# Fitting a helical minibinder to a Bacteroides DUF5018 protein

A site built from strands and loops poses a mixed chemical problem. Charged side chains, hydrophobic patches and exposed backbone lie close together, and a binder has to cover the greasy parts while compensating for the water it strips from the polar ones. Here the site belonged to a DUF5018 domain-containing protein from Bacteroides, and the binder was a helical miniprotein of 66 residues.

Target sequence: MRNMKKYIYLFIMLVCIMSSCTRPEDGLVIPPSINANLTRFRVYQNQNIYFDATIDQEAHTVSLTIPEGIDKTTIRPEIIVSEGAVVTPASGAMQDFTNPVEYTVVSPNGETTNVYTVTVNY

Starting binder sequence: DDFSYRFPFMQRMNDRESFNNILQMVRQYGEEEVLRRGRQIKDPAFRRRFLRLFRRARRYLRRLAQ

Backbone model:
Amino acid sequence: MRNMKKYIYLFIMLVCIMSSCTRPEDGLVIPPSINANLTRFRVYQNQNIYFDATIDQEAHTVSLTIPEGIDKTTIRPEIIVSEGAVVTPASGAMQDFTNPVEYTVVSPNGETTNVYTVTVNY
Amino acid sequence: DDFSYRFPFMQRMNDRESFNNILQMVRQYGEEEVLRRGRQIKDPAFRRRFLRLFRRARRYLRRLAQ
């Protein structure tokens, strides 16, 4: 009985928190974000095999090593950025990585711009 | 074309990641083009999921514009 009263209060608190914040149909709650981070740079070899880059968020550098069987002159990377941000060149756009390529991420409010330098090596 | 490579990526994404991808597509290509391309998806299950997430993304962006 004593422990059940404690758990009832905890359960009510959890339900209230979830009711106020988690309804996908009423709109996704995406806080206004000044973040303009590149969080994934991925190159697929096929449907099941992929290579993820190492990202340095302080230096804004992206480094990826791929096997020589992948042509680095025609890469279409899967790119994920901060929620609501936009990356240019776009995710899936073909790029030639013979030399490093700059990717520009703009925050949802348009006030933050981060430029990432992407290097792809064998 | 470059737009259509977004669809295979979304097949491997959860709904939150797919929603963010659609937000970017709408900001880059506009609502009308994203809707047009979404209606052309041949796989019915993927088309329904895409259009559901697109409508949420459109609502979100319209709320931000207020």

All structures, and all judgments of whether binding rose, fell or held steady, came from computation rather than measurement. Each mutant was made from the working design, meaning the best binder so far, and compared with it. Substitutions always refer to the binder, and target residues are labelled as such.

## Helices 1 and 2 against the strands and loops

When the binder underwent p.Asn21Met/p.Gln28His, its complex with the target was predicted to form far less readily. In helix 2, Asn21 had made no lasting contact, whereas Gln28 had rested against target Val86 and Ala90 and hydrogen-bonded to the backbone of target Val87. The mutant could not be placed reliably on the target, and neither substitution could be blamed separately.

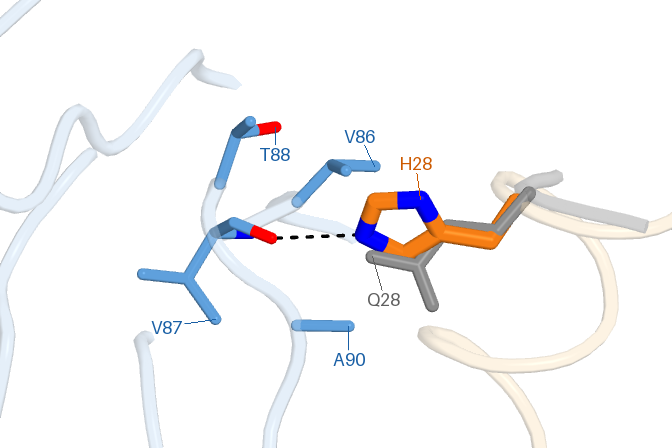
The p.Gln28His site, with the old side chain in gray, the new one in orange, and target Val86, Val87, Thr88 and Ala90 in blue. Throughout, dashed lines are the polar contacts of just the one model drawn; the description keeps to bonds found in a majority of the models.

The substitution p.Asp2Pro was expected to render the binder less potent at binding than the working design. Asp2, at the start of helix 1, had formed a salt bridge with target Arg76 and touched target Ala93. Proline has no charge to offer the arginine, a plausible reason for the loss, although no dependable model of the complex emerged.

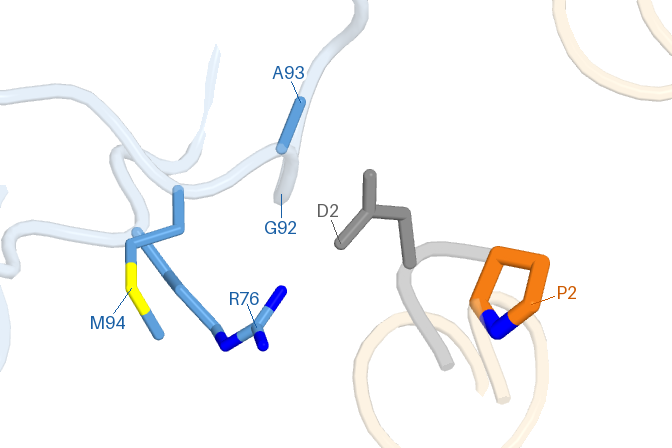
The p.Asp2Pro site with target Arg76, Gly92, Ala93 and Met94.

For p.Tyr5Thr/p.Gln24Asn, the computed verdict was strongly destabilizing for binding. Tyr5 in helix 1 had leaned on target Arg76, and Gln24 in helix 2 on target Val81. Both replacements shortened a contacting side chain, but the mutant's position was too uncertain to show what became of either contact.

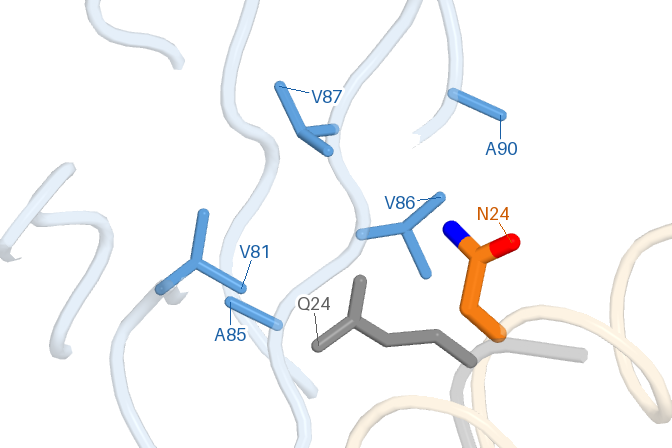
The p.Gln24Asn site with target Val81, Ala85, Val86 and Val87.

Relative to the working design, p.Arg6Val weakened the predicted association. Arg6 in helix 1 had lain against target Ser91 and hydrogen-bonded to its backbone. Valine is short and branches at its beta carbon, so it may have reached this loop poorly or suited the helix less well. There was no trustworthy bound structure against which to check either idea.

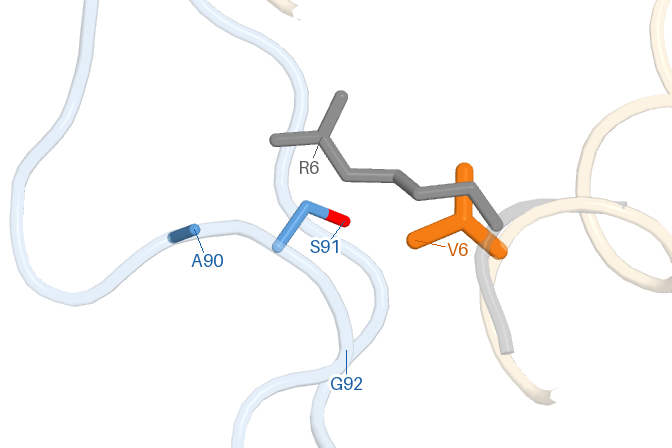
The p.Arg6Val mutant laid onto the earlier design's pose, beside target Ala90, Ser91 and Gly92.

In the calculations, p.Tyr5Thr/p.Gln28His made the binder less sticky toward the target. The pair removed the aromatic ring beside target Arg76 and the amide beside target Val86, Val87 and Ala90. No clear binding arrangement was found, leaving the cause unresolved, and the starting sequence remained the working design.

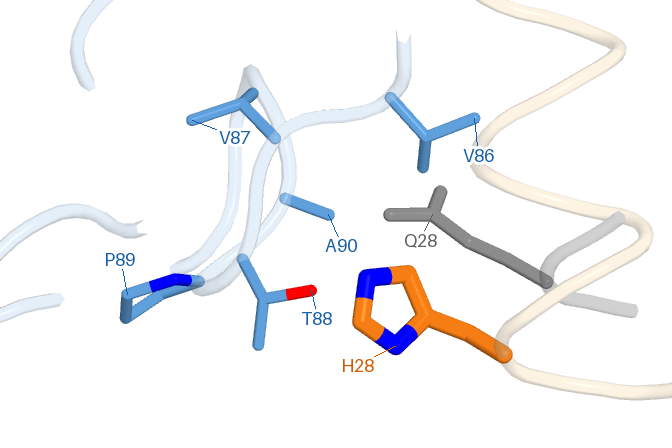
The p.Gln28His site with the target stretch from Val86 to Ala90.

## Helix 1 and the surface around target Tyr44

Predicted affinity following p.Pro8Phe/p.Ile22Ala turned out much higher. Pro8 had lacked a persistent contact, but Phe8 settled against target Tyr44 and Gln47. A phenyl ring offers a broad face to both an aromatic ring and an amide, and removing proline may also have steadied helix 1. Position 22 in helix 2 had no regular target partner before or after, though an indirect contribution could not be excluded. Both substitutions entered the working design.

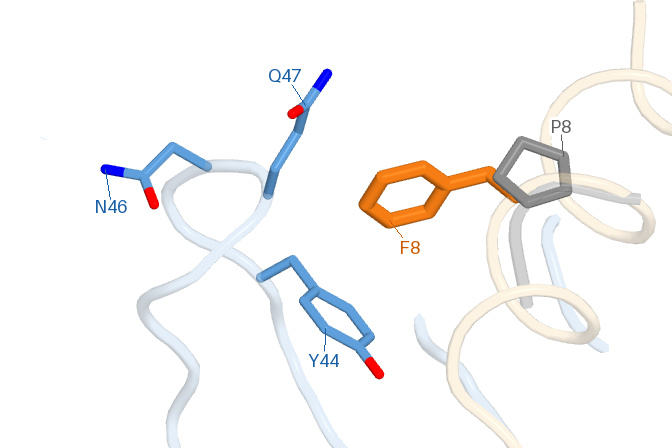
The p.Pro8Phe site with target Tyr44, Asn46 and Gln47.

With p.Phe8Leu/p.Arg63Met, the complex was expected to form less readily. Leu8 did not maintain the ring's contacts with target Tyr44 and Gln47, while position 63 in helix 4 had no stable contact in either form. This suggested that hydrophobicity alone was insufficient at position 8, although the substitutions were not tested apart.

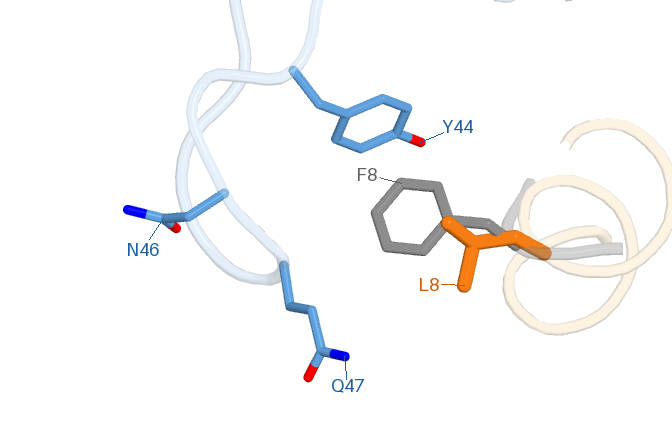
The p.Phe8Leu site with target Tyr44, Asn46 and Gln47.

The substitution p.Phe9Leu was predicted to leave the binder far less potent at binding. Phe9 had nestled among target Tyr44, Pro77, Glu78 and Gly92, bridging strand and loop residues. The leucine mutant found no convincing placement, perhaps because a smaller, nonplanar side chain could not span that surface.

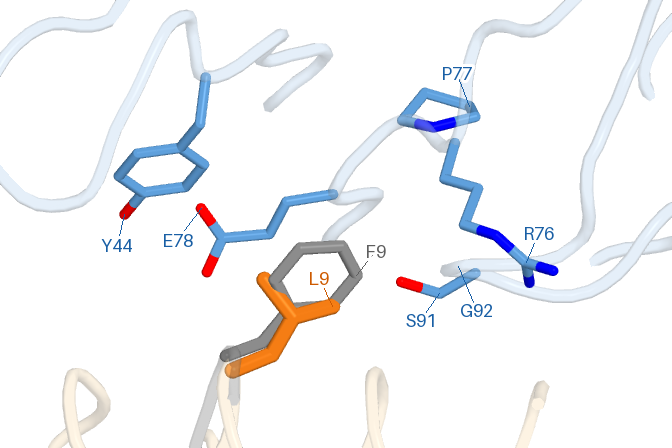
The p.Phe9Leu site with target Tyr44, Pro77, Glu78 and Gly92.

The modelled verdict on p.Tyr5Thr/p.Arg6Leu was stabilizing for binding. Thr5 kept the contact with target Arg76 and added one with target Gly92. Leu6 gave up arginine's backbone hydrogen bond but still lay against target Ser91, so that bond was dispensable in this setting. Compact, uncharged side chains may have fitted these loops well together, even though Thr5 had appeared in unsuccessful pairs earlier. Both substitutions were carried forward.

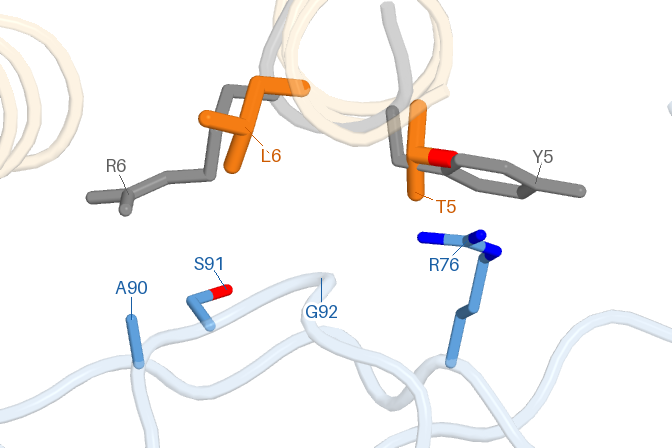
The p.Tyr5Thr/p.Arg6Leu sites with target Arg76, Ala90, Ser91 and Gly92.

Compared with this working design, p.Phe8Tyr/p.Arg12Asn weakened the computed association. Tyr8 touched target Gln47 and hydrogen-bonded to its backbone, but lost contact with target Tyr44. Arg12 had also rested on that tyrosine, whereas the shorter Asn12 only grazed it and target Gln47. Elsewhere, binder Leu23 met target Glu83, binder Met13 left target Ile80, and binder Asn20 lost its bond to the backbone of target Gly84. The new contacts apparently did not repay those lost.

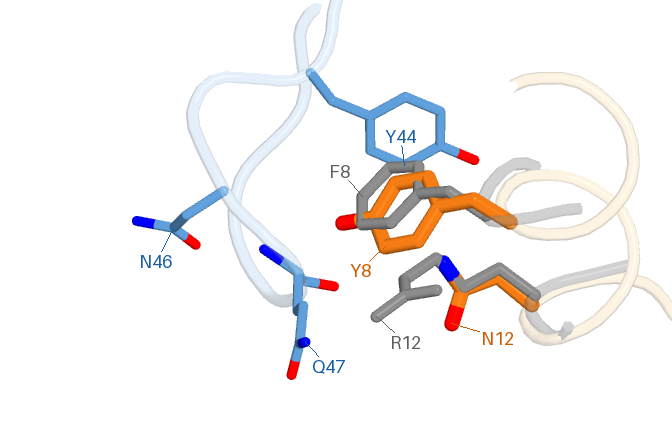
The p.Phe8Tyr/p.Arg12Asn sites with target Tyr44, Asn46 and Gln47.

## The target loops around Gly84 and Ser91

As modelled, p.Arg27Leu rendered the binder stickier toward the target. Arg27 in helix 2 had hydrogen-bonded to the backbone of target Gly84 and touched target Val86; Leu27 lay against both residues. The binder shifted, losing the contact of Met13 with target Ile80 and the bond from Asn20 to target Gly84. Covering this patch with a less flexible, uncharged side chain may have outweighed those losses. Leu27 joined the working design.

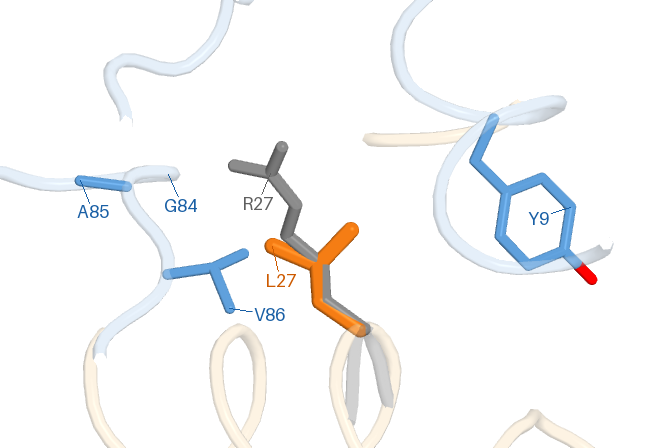
The p.Arg27Leu site, with the old binder laid onto the new pose, near target Tyr9, Gly84, Ala85 and Val86.

Computed affinity after p.Asp2Glu/p.Phe8Met/p.Leu27Glu came out much lower. The substitutions lengthened the acid paired with target Arg76, removed the ring beside target Tyr44 and Gln47, and put a charge where leucine had covered target Gly84 and Val86. Any of these could have hurt, and the complex was too poorly defined to distinguish them.

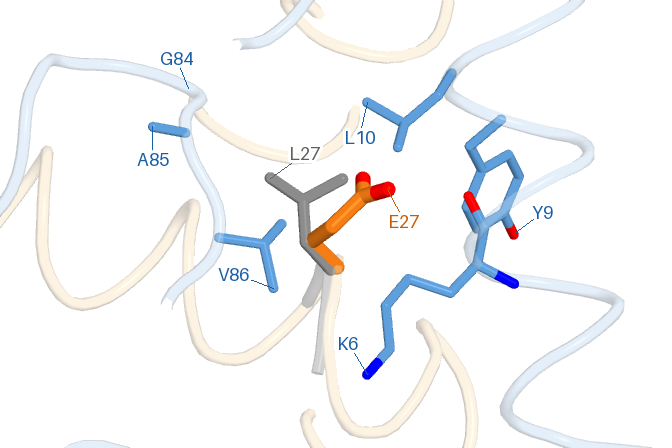
The p.Leu27Glu site, with the mutant laid onto the earlier design's pose, near target Lys6, Tyr9, Gly84 and Val86.

Once the binder carried p.Leu6Arg/p.Phe8Tyr/p.Leu27Phe, its complex was predicted to form far less readily. Arginine returned to the position facing target Ser91, the ring beside target Tyr44 gained a hydroxyl, and a bulkier group replaced the leucine on target Gly84 and Val86. Crowding or the cost of burying polar groups was possible, but no reliable geometry supported a specific explanation.

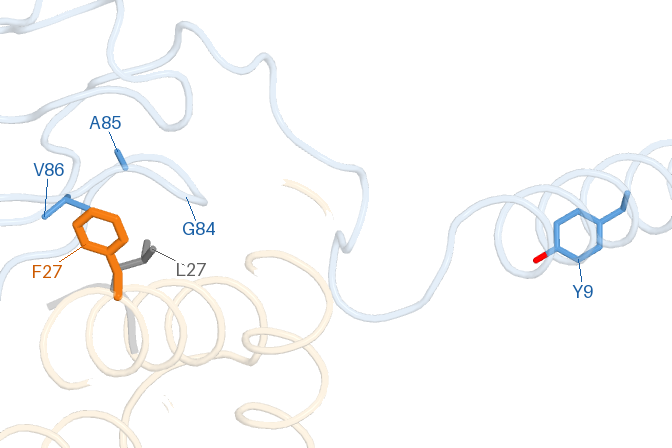
The p.Leu27Phe site with target Tyr9, Gly84, Ala85 and Val86.

The combination p.Thr5Val/p.Leu6Met/p.Gln28His was expected to make the binder less potent at binding. Val5 preserved the contacts with target Arg76 and Gly92, but Met6 merely brushed target Ser91. His28 retained glutamine's interactions with target Val86 and Val87 and also reached target Ala90. As the binder moved, Met13 regained target Ile80, while Asn20 parted from target Glu83 and Leu27 from target Gly84. Looser packing on the loops may have offset the gains.

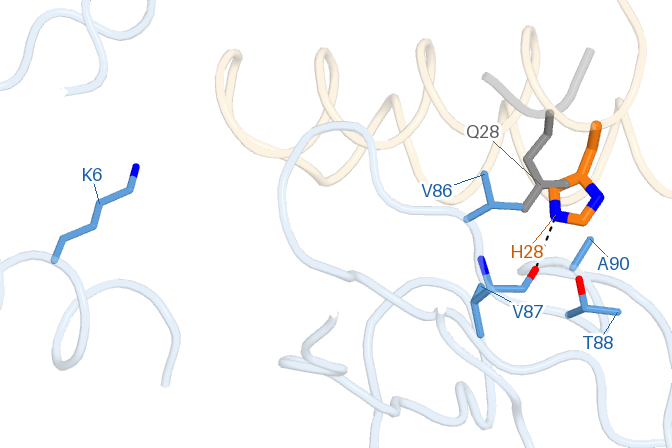
The p.Gln28His site with target Val86, Val87, Thr88 and Ala90.

## The target surface from Pro77 to Ala90

Relative to the working design, p.Gln24Asn weakened the modelled association. Gln24 had by now been hydrogen-bonding to the backbone of target Ala85, and Asn24 bonded to the backbone at both target Ala85 and Val87. The binder shifted, bringing Met13 onto target Ile80 and restoring the bond from Asn20 to target Gly84. However, Leu27 left that glycine and Gln28 lost its bond to target Val87. The shorter amide may have satisfied itself at its neighbours' expense.

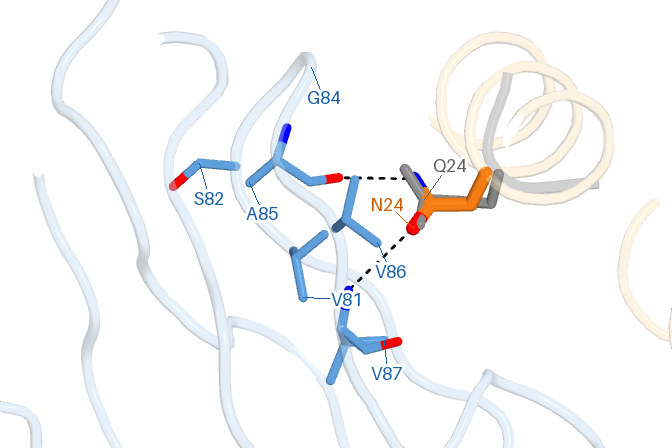
The p.Gln24Asn site with target Val81, Gly84, Ala85 and Val87.

For p.Leu23Ile/p.Gln24Asn, the predicted association was again weaker than that of the working design. Leu23 had skimmed target Glu83 and Gly84, Ile23 held no lasting contact, and Asn24 kept the backbone bond to target Ala85. Binder Met13 and Asn20 made the same gains as in the previous mutant, and Leu27 again left target Gly84, consistent with a recurring cost of shortening residue 24.

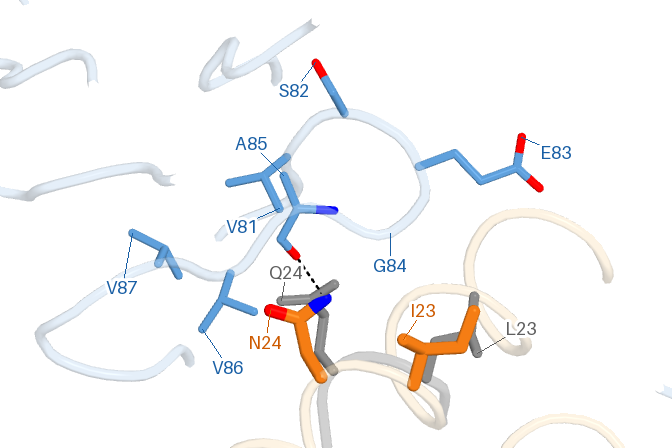
The p.Leu23Ile/p.Gln24Asn sites with the target stretch from Val81 to Val87.

By prediction, p.Phe9Trp made the binder far less sticky toward the target, and no credible bound arrangement emerged. Tryptophan kept aromatic character but may have been too large for the space among target Tyr44, Pro77, Glu78 and Gly92. Together with the leucine result, this pointed to a close match of size and shape at Phe9.

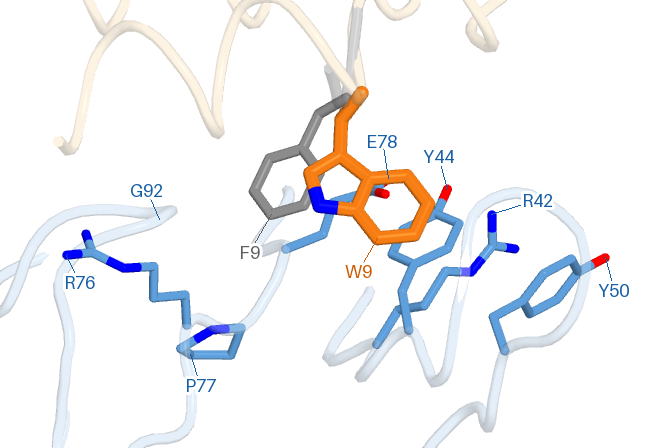
The p.Phe9Trp mutant laid onto the earlier design's pose, among target Tyr44, Pro77, Glu78 and Gly92.

Modelled affinity following p.Leu23Ile/p.Leu27Ala/p.Gln28His turned out higher. Ile23 rested on target Gly84, which Leu23 had only skimmed, while Ala27 gave up that glycine and stayed on target Val86. His28 kept the contact with target Val86 and the backbone bond to target Val87, and extended onto target Thr88 and Ala90. Binder Met13 regained target Ile80, Gln24 bonded to the backbone of target Val87, and Tyr60 in helix 4 reached target Gly84. Since Ile23 and His28 had each appeared in weaker mutants, the small alanine may have let them settle, but no mutant isolated that effect. All three substitutions were kept.

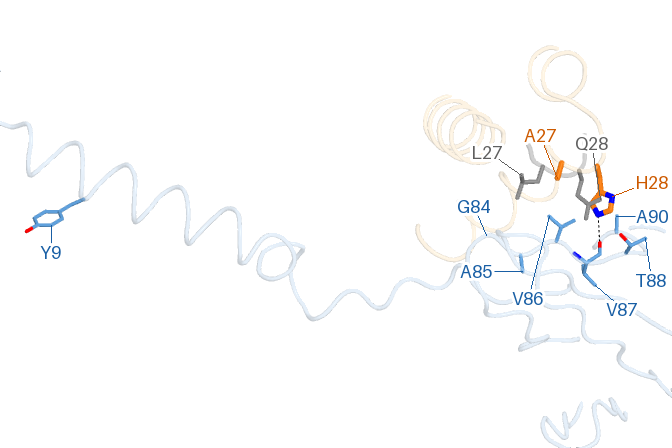
The p.Leu27Ala/p.Gln28His sites with target Gly84, Val86, Val87, Thr88 and Ala90.

## The whole interface

That mutant was the best design overall, with a confidently modelled interface and far stronger predicted binding than the start. It carried p.Tyr5Thr/p.Arg6Leu/p.Pro8Phe/p.Ile22Ala/p.Leu23Ile/p.Arg27Ala/p.Gln28His.

Final binder sequence: DDFSTLFFFMQRMNDRESFNNAIQMVAHYGEEEVLRRGRQIKDPAFRRRFLRLFRRARRYLRRLAQ

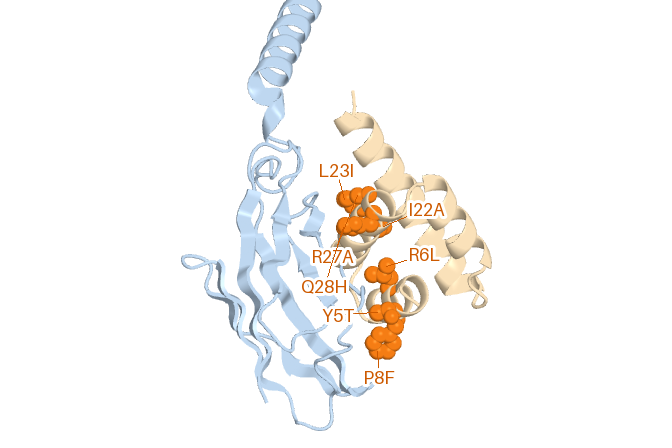
The whole final complex, with the target in pale blue, the binder in pale orange, and side chains that differ from the start as orange spheres.

On helix 1, the predictions favored phenylalanines at positions 8 and 9 and the long Arg12 side chain, all gathered around target Tyr44. They also favored aspartate at position 2 opposite target Arg76, and threonine with leucine at positions 5 and 6 against the loop bearing target Ser91 and Gly92. Binder Met13 on target Glu78 and Ile80, and the salt bridge from binder Glu17 to target Arg40, were part of the interface but were never varied.

On helix 2, the predictions favored glutamine's reach to the target backbone at position 24 and a modest nonpolar side chain at 27, best as alanine accompanied by Ile23 and His28. The clearest things to avoid were leucine or tryptophan at 9, proline at 2, valine at 6 and asparagine at 24. Replacements for Phe8, and glutamate or phenylalanine at 27, were also disfavored, though tested only in combinations. On this surface, the predictions tended to reward side chains that packed well together over an extra hydrogen bond at any one position.